Side-chain swaps in a nanobody modelled against an HPt domain-containing protein from Eubacteriales

The target, an HPt domain-containing protein from Eubacteriales or possibly one domain of it, had the sequence: MTVEQVYKNMDSDYASVKDRLQNDALIEKFLIKFLADESYANIFKNLEAQNLEEAFRAAHTLKGVCQNLGLDRLYKSSYDVTEALRNGKNDVTSEMMEKLESDYDITVSSIRELQ

The starting binder, a nanobody (VHH), had the sequence: EVQLVESGGGLVQPGGSLRLSCAASRFLKYPARFYWVRQAPGKGLEWVSEIGQFTGTTKYPDSVKGRFTISRDNAKNTLYLQMNSLRPEDTAVYYCAAGYRSGPPLSLEGYDYRGQGTLVTVSS

This is the structural model for those sequences.
């Protein structure tokens, strides 16, 4: 599986990421490093613990990582969750959670095709 | 904080069936992933099924695909594993587990929540 095909499987713009990072080997290293990122899990661990500020920070971090790596599908769903948690609120809906779970699963599964 | 308790283990003949249950002490409101994992005597941990809480998407390794079915009853906070066409090599302690990362950790310590296990023995 090529890096370009992995981005296609994630409904994500490979050309934009390639323009920014210039190097498929570098892109691949960052994608594999994303598999160890804790931000997604930390959103929900902190929501379960009623730590809204930390859940927001985790969502904001996940969004930023997705933006940097061009994970466009997961970026959009993490953006919505970030805004739902901004300023101490918790407006996260079941639909938002289902979409974020689905987008995260697709993203992680697609990246694992490089291994 | 969340306790998972497995039940339904026991002795069954090859070719038989068994249904495991896993009761959660409370509902996990946020999108966890639920797992059945097993450990045969003297062996490492093996993942045998996975289900996403909100997507309902199931995954199985080739060793059990077509024989094992994971399911959830959200109203009862209960996870199930239906095991059909059991073989002697399915003999193991079976654990119910949950976490928020996609994909099964390689050790029990990698799961956010886990039970104490239920023994399944497949023997004549």
């Amino acid at each position: 599986m090529t890096v370009e095909q992995v981005y296609k499987n994630m409904d994500s713009d490979y050309a934009s990421v390639k323009d920014r990072l210039q190097n498929d080997a570098l892109i691949e290293k960052f994608l594999i490093k994303f598999l160890a990122d804790e931000s997604y899990a930390n959103i929900f661990k902190n929501l379960e613990a009623q730590n809204l500020e930390e859940a927001f920070r985790a969502a904001h971090t996940l969004k930023g990582v997705c933006q940097n790596l061009g994970l466009d599908r997961l970026y959009k769903s993490s953006y919505d969750v970030t805004e739902a948690l901004r300023n101490g609120k918790n407006d996260v809906t079941s639909e938002m959670m289902e979409k974020l779970e689905s987008d995260y699963d697709i993203t992680v599964s697609s990246i694992r095709e490089l291994q | 904080e969340v306790q998972l308790v497995e039940s339904g283990g026991g002795l069954v003949q090859p070719g038989g069936s068994l249904r495991l249950s896993c009761a959660a002490s409370r509902f996990l409101k946020y999108p966890a992933r639920f797992y059945w994992v097993r450990q045969a005597p003297g062996k490492g941990l093996e993942w045998v099924s996975e289900i996403g809480q909100f997507t309902g998407t199931t995954k199985y390794p080739d060793s059990v695909k077509g024989r094992f079915t994971i399911s959830r009853d959200n109203a009862k906070n209960t996870l199930y594993l239906q095991m059909n066409s059991l073989r002697p090599e399915d003999t193991a302690v079976y654990y119910c587990a949950a976490g928020y990362r996609s994909g099964p950790p390689l050790s029990l310590e990698g799961y956010d929540y886990r039970g104490q296990g239920t023994l399944v023995t497949v023997s004549s």

The site lay on helices of the target, where the nonpolar side chains of Phe44, Leu47 and Met97 were accompanied by acidic residues, including Glu38, Glu48, Glu101 and Asp105, and by the basic Lys45 and Arg112. All three binding loops of the nanobody (CDR1, CDR2 and CDR3) reached this surface. Residues are numbered sequentially along each chain, not by an antibody scheme.

All structures were computed, and each gain, loss or retention of binding was likewise calculated rather than measured. Every swap was made in the binder, and each mutant was built on and compared with the current lead, meaning the best design up to that point.

For Phe54Asn, the predicted effect on binding was unfavorable. In the starting design, this CDR2 phenylalanine rested against target Ser94, Met97 and Glu98 and made a backbone hydrogen bond to target Glu101. The mutant could not be placed reliably on the target. A small polar amide presumably could not replace the broad nonpolar face of the ring.

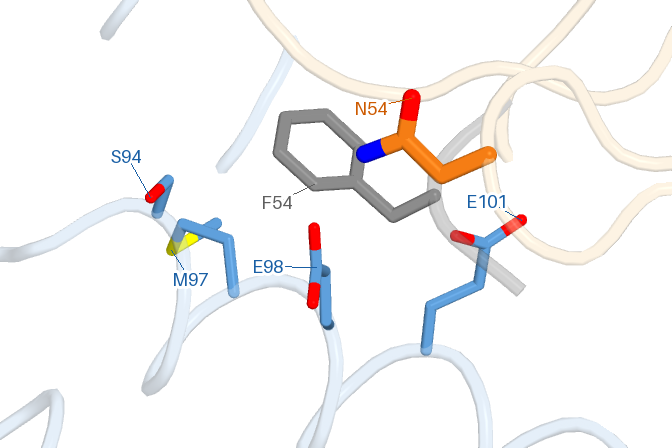
Phe54Asn is shown with the old side chain in gray, the new one in orange and target Ser94, Met97, Glu98 and Glu101 in blue. Each close-up shows one of several predicted models, with close polar atoms joined by dashes; some don't hold up in repeat predictions, and the text doesn't count them.

The Thr55Pro mutant looked like a worse binder than the current lead in the model. Thr55, also in CDR2, lay against target Glu101 and Ser102 and formed a backbone hydrogen bond to the former. Proline lacks an amide hydrogen and restricts the backbone, either of which might have disturbed this arrangement, but no dependable bound structure was obtained to check.

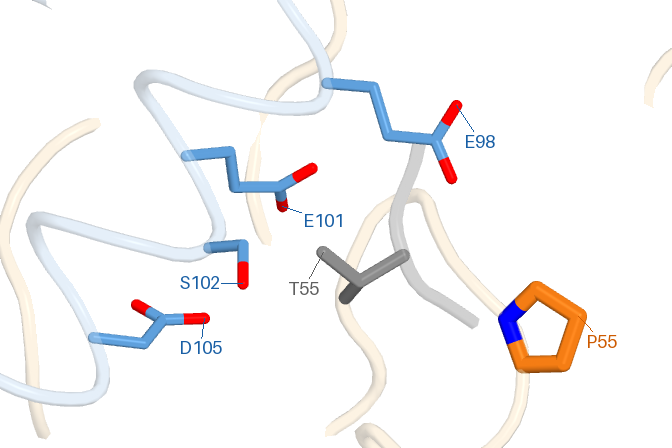
Thr55Pro is overlaid on the earlier design's pose, beside target Glu98, Glu101, Ser102 and Asp105.

In the presence of Gly52Tyr, modelled binding to the target appeared diminished. Gly52 of CDR2 only grazed target Glu101, and the mutant's position on the target was uncertain. One plausible reading is that there was too little room at this point in the loop for an aromatic ring.

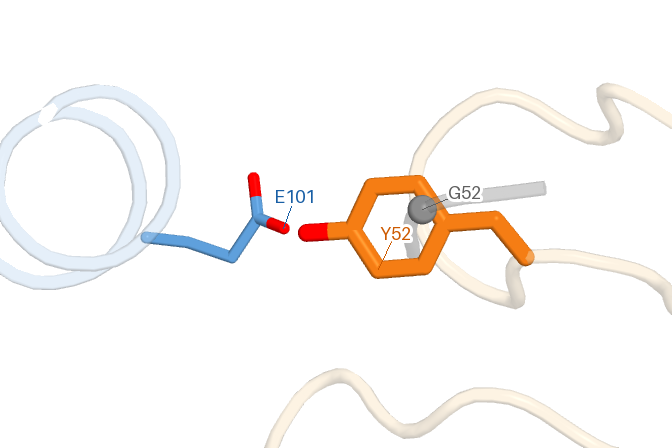
Gly52Tyr is shown with target Glu101.

The predicted affinity of the Tyr30Ile + Gly103Trp mutant sank far below that of the current lead. Tyr30 of CDR1 had covered target Phe44, Leu47, Glu48 and Met97, whereas Gly103 of CDR3 had just brushed target Arg112. The mutant gave no trustworthy complex. Because it removed a well-seated ring from one loop and added a bulky one to another, the loss could not be divided between the swaps.

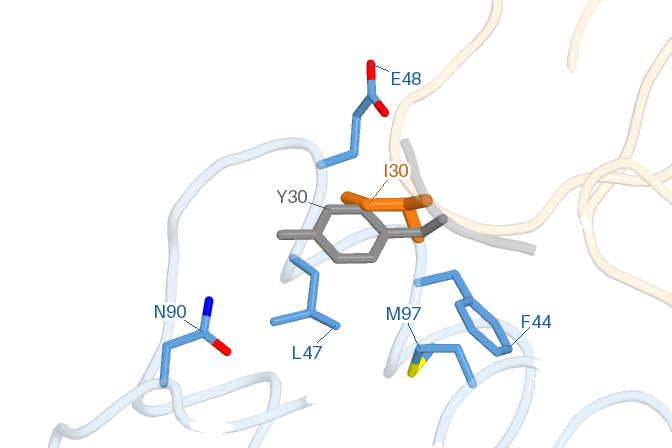
Tyr30Ile is shown with target Phe44, Leu47, Glu48, Asn90 and Met97.

Following Pro31Val, the complex was predicted to be far more stable, and this mutant became the current lead. Pro31 of CDR1 had leaned on target Phe44, Met97 and Glu101, while Val31 instead made a backbone hydrogen bond to target Glu48. Binder Tyr30 gained a backbone bond to the same glutamate, and binder Ala32 and Phe54 settled against target Phe44. In exchange, binder Gln53 and Thr55 lost their backbone bonds to target Glu101, and binder Ser102 left target Val108. Replacing proline restores an amide hydrogen and frees the backbone, which probably let CDR1 fit the site more closely.

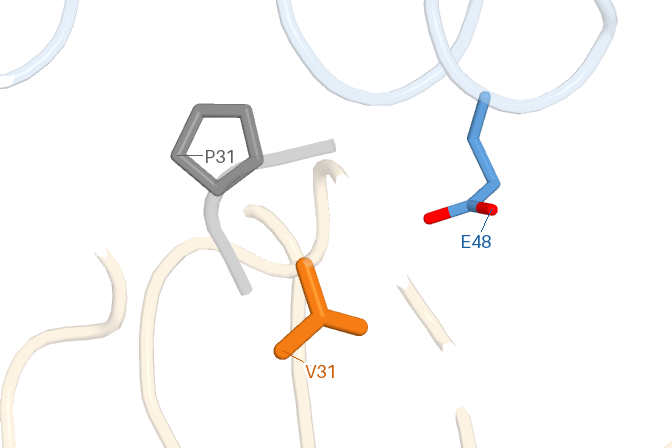
Pro31Val is shown near target Glu48, with the old binder overlaid on the new pose.

Our model suggested that Tyr30Ile, made alone on the Val31 lead, severely hindered recognition of the target. Isoleucine preserved the contacts with target Phe44, Leu47 and Glu48, including the backbone hydrogen bond to Glu48, but no longer touched target Met97. The shorter, branched side chain apparently could not span the nonpolar patch as the ring did, so hydrophobic character alone seemed insufficient.

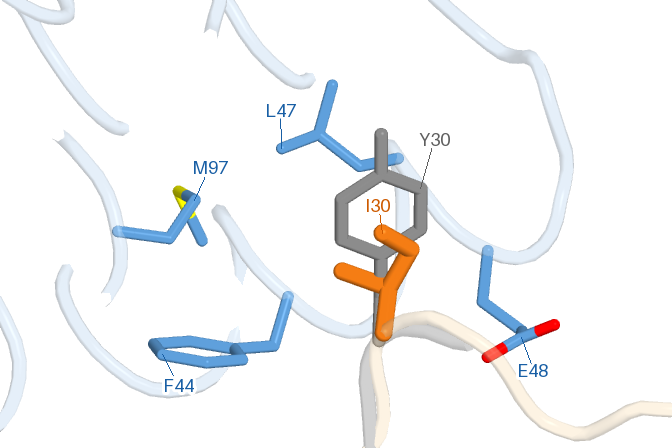
Tyr30Ile is shown with target Phe44, Leu47, Glu48 and Met97.

For Ser102Gly, the computed verdict on binding was favorable, and the swap joined Val31 in the current lead. Ser102 of CDR3 had sat against target Tyr104 and hydrogen-bonded to target Asp105. Glycine made only glancing contact with target Tyr40 and Tyr104, and the salt bridge from binder Arg26 to target Glu48 was also lost. These contacts did not explain the gain, although glycine may have allowed a less strained loop.

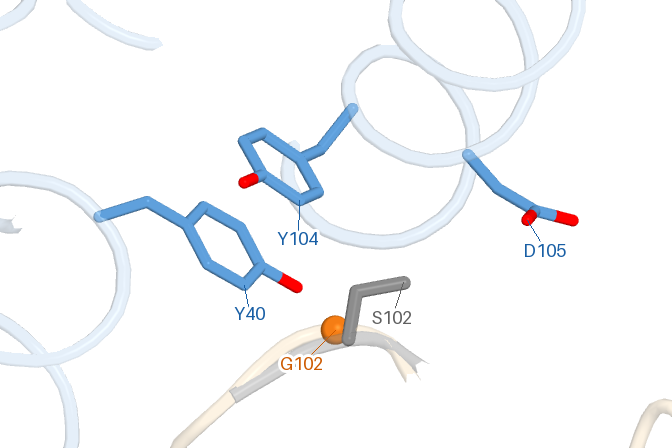
Ser102Gly is shown with target Tyr40, Tyr104 and Asp105.

The Phe54Ile + Thr55Asp mutant was modelled as a far worse binder than the current lead. In the lead, Phe54 contacted target Phe44, Ser94, Met97 and Glu98, while Thr55 lay against target Glu101 and Ser102 and hydrogen-bonded to the glutamate. No reliable binding mode emerged for the mutant. Loss of the ring and repulsion between the new aspartate and target Glu101 were both plausible causes, but they were not separated.

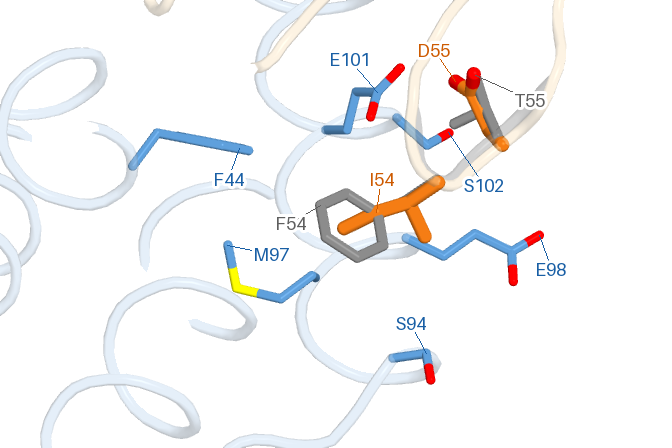
Phe54Ile + Thr55Asp is overlaid on the earlier design's pose, beside target Phe44, Ser94, Met97, Glu98, Glu101 and Ser102.

With Gly103Glu present, predicted binding appeared essentially unaffected, and the current lead was kept. Gly103 had no persistent target contact in the lead, whereas the glutamate lay against target Arg112 and formed a salt bridge with it. Binder Gln53 and Thr55 also regained their backbone bonds to target Glu101. A surface charge pair often does little more than repay the cost of displacing water, which may be why the added contacts brought no clear benefit.

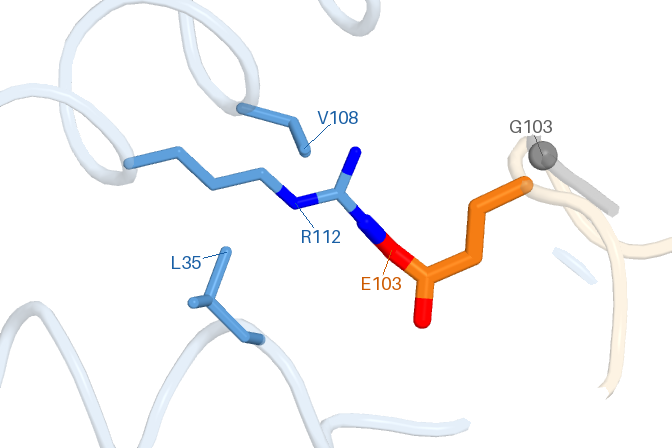
Gly103Glu is shown with target Leu35, Val108 and Arg112.

The expected affinity of the Leu28Lys mutant fell below that of the current lead. Leu28 of CDR1 scarcely reached target Glu48, and lysine rested on that residue without forming a salt bridge. In CDR2, Gln53 and Thr55 gained backbone bonds to target Glu101, but Thr55 lost its existing hydrogen bond to it and Phe54 parted from target Ser94. The complementary charge thus went unpaired, and the binder may have shifted into a poorer fit.

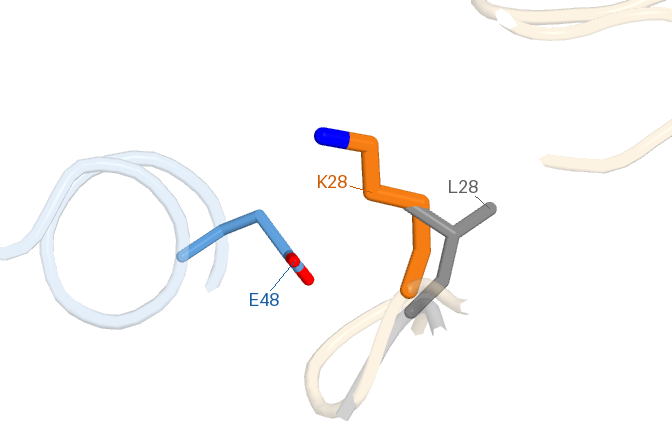
Leu28Lys is shown with target Glu48.

After Phe54Tyr + Gly102Ser, the computed complex was far less stable. Tyr54 kept the contacts with target Phe44, Met97 and Glu98 and the backbone bond to target Glu101, but pressed on that glutamate instead of target Ser94. The restored Ser102 touched target Tyr104 without recovering its bond to target Asp105. Binder Lys29 also lost its backbone bond to target Glu48, and binder Tyr30 lost target Met97. Undoing the favorable glycine probably contributed, and the added tyrosine hydroxyl may have too, but Phe54Tyr was never examined alone.

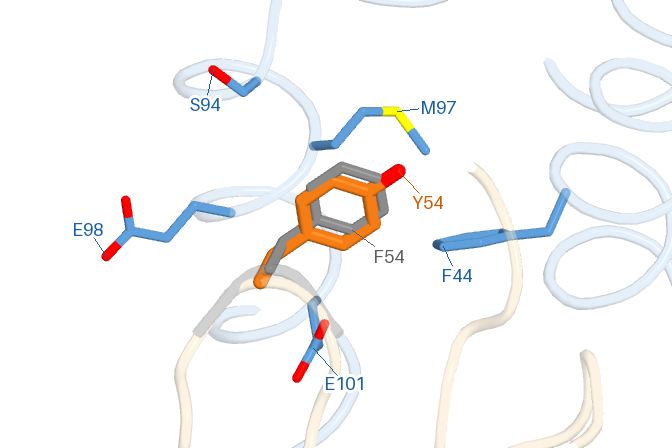
Phe54Tyr is shown with target Phe44, Ser94, Met97, Glu98 and Glu101.

The model indicated that Gly52Ala had little effect on recognition of the target, and the swap was not retained. Alanine sat against target Glu101, which glycine had hardly touched. Binder Gln53 gained a backbone bond to that glutamate, binder Phe54 packed against it, and binder Arg26 recovered its salt bridge with target Glu48. Taken with the earlier tyrosine mutant, this suggested room for a methyl group but not a large ring.

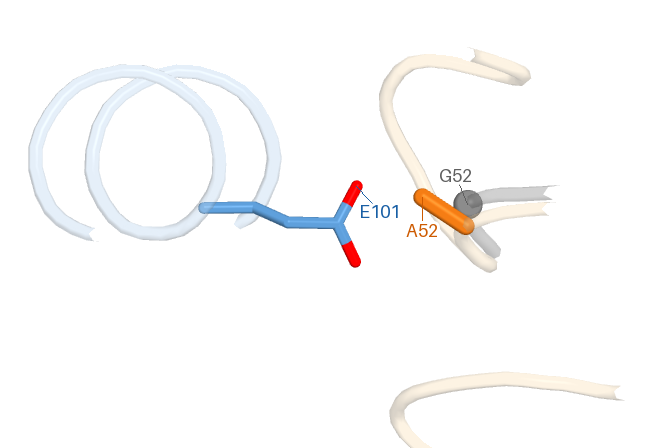
Gly52Ala is shown with target Glu101.

For Phe54Leu, the binding prediction was strongly unfavorable. The phenylalanine had bridged target Phe44 and the helical stretch bearing target Ser94, Met97 and Glu98, and with leucine no convincing placement was found. Since leucine is also hydrophobic, the size and flat shape of the ring were probably what this surface required.

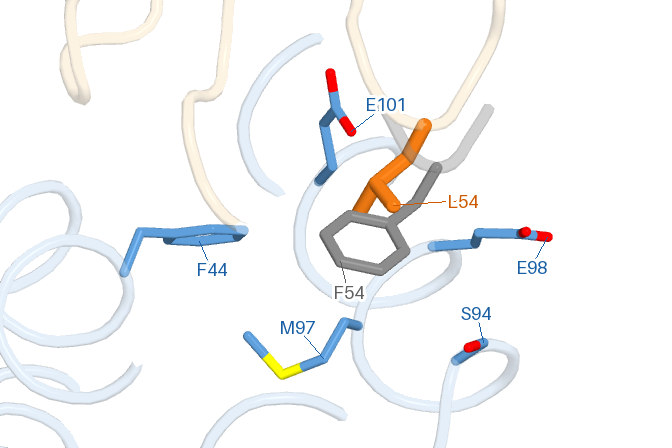
Phe54Leu is shown with target Phe44, Ser94, Met97, Glu98 and Glu101.

In the calculations, the Gln53Lys mutant looked like neither a better nor a worse binder than the current lead, which stayed in place. Gln53 of CDR2 had only skimmed target Glu101. Lys53 made a backbone hydrogen bond to it, as did binder Thr55, and binder Tyr100 gained a hydrogen bond to target Glu48. The new positive charge formed no salt bridge, consistent with a side chain that contributed little.

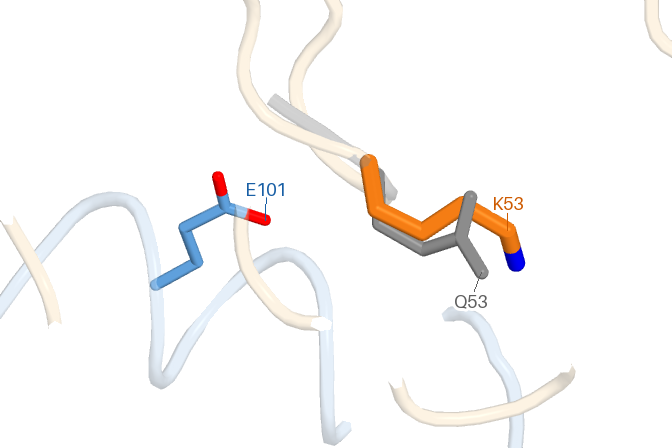
Gln53Lys is shown with target Glu101.

When Tyr30Ile was introduced into the lead carrying both Val31 and Gly102, modelled binding appeared greatly diminished. Isoleucine again held on to target Phe44, Leu47 and Glu48 but missed target Met97. Binder Val31 lost its backbone bond to target Glu48, while binder Arg26 regained its salt bridge there. A large loss in both backgrounds supported the inference that the tyrosine's reach mattered.

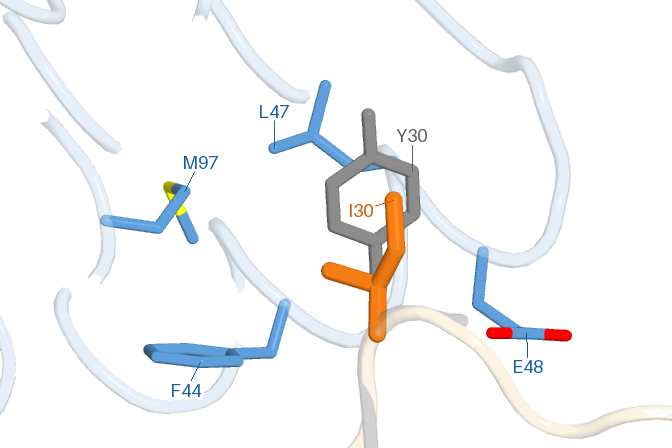
Tyr30Ile is shown beside target Phe44, Leu47, Glu48 and Met97.

The predicted affinity of the Gly99Ser + Gly103Glu mutant rose above that of the current lead, and both CDR3 swaps were kept. Neither glycine had made lasting contact with the target, nor did Ser99, but Glu103 lay against target Val108 and formed a salt bridge with target Arg112. Binder Arg26 regained its salt bridge with target Glu48, binder Val31 lost its backbone bond there, and binder Gln53 gained one to target Glu101. Because Gly103Glu alone had been neutral, the serine seemed to matter, perhaps by shaping the loop. Whether it needed the glutamate was not tested.

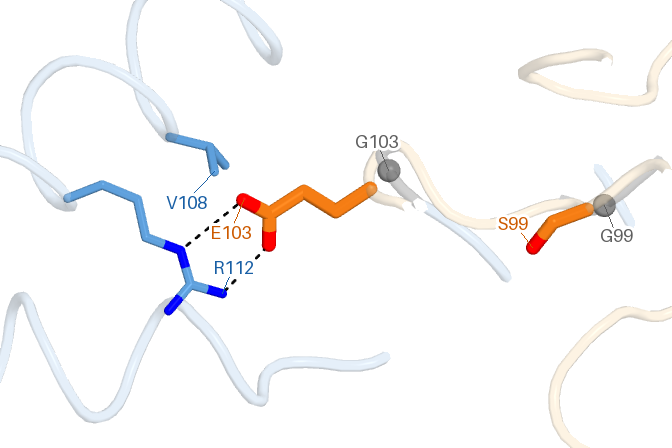
Gly99Ser + Gly103Glu is shown with target Val108 and Arg112.

The best design overall carried Pro31Val + Gly99Ser + Ser102Gly + Gly103Glu. It was predicted to bind far better than the starting nanobody, and its interface was modelled with confidence.

Its sequence was: EVQLVESGGGLVQPGGSLRLSCAASRFLKYVARFYWVRQAPGKGLEWVSEIGQFTGTTKYPDSVKGRFTISRDNAKNTLYLQMNSLRPEDTAVYYCAASYRGEPPLSLEGYDYRGQGTLVTVSS

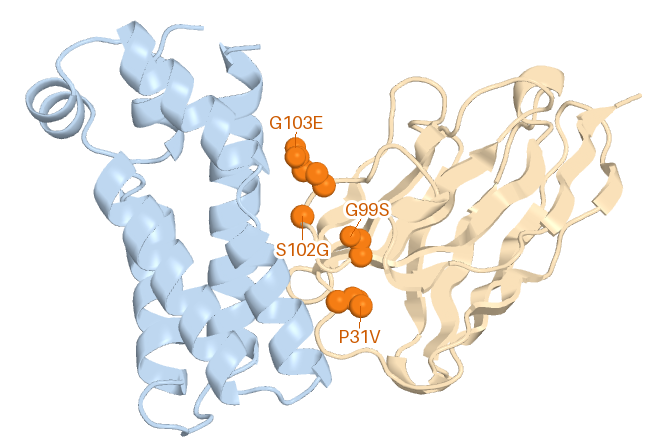
The whole final complex is shown with the target in pale blue, the binder in pale orange and the side chains that differ from the start as orange spheres.

Overall, the predictions favored a binder that laid aromatic rings on the patch around target Phe44 and Met97, with tyrosine at binder position 30 and phenylalanine at 54. They preferred valine to proline at binder position 31, glycine to serine at 102, and Ser99 together with Glu103, probably in part through loop shape. Binder position 52 suited a small residue, and 53 accepted glutamine or lysine. Around this core, binder Thr55 hydrogen-bonded to target Glu101, and binder Glu103 paired with target Arg112. Other contacts came from positions that were never varied: binder Tyr100 covered target Ala41, Phe44, Lys45 and Glu48, while binder Arg26 paired with target Glu48, binder Arg33 and Lys59 with target Asp105, and binder Arg101 with target Glu38.

The predictions disfavored replacing the rings at binder positions 30 and 54 with the smaller side chains tried, even hydrophobic ones, and also disfavored tyrosine at 52, proline at 55 and lysine at 28. Tyr54, Ile54, Asp55 and Trp103 appeared only in much poorer double mutants of the binder, so their individual effects remained uncertain. Adding a complementary charge was never enough by itself to improve predicted binding.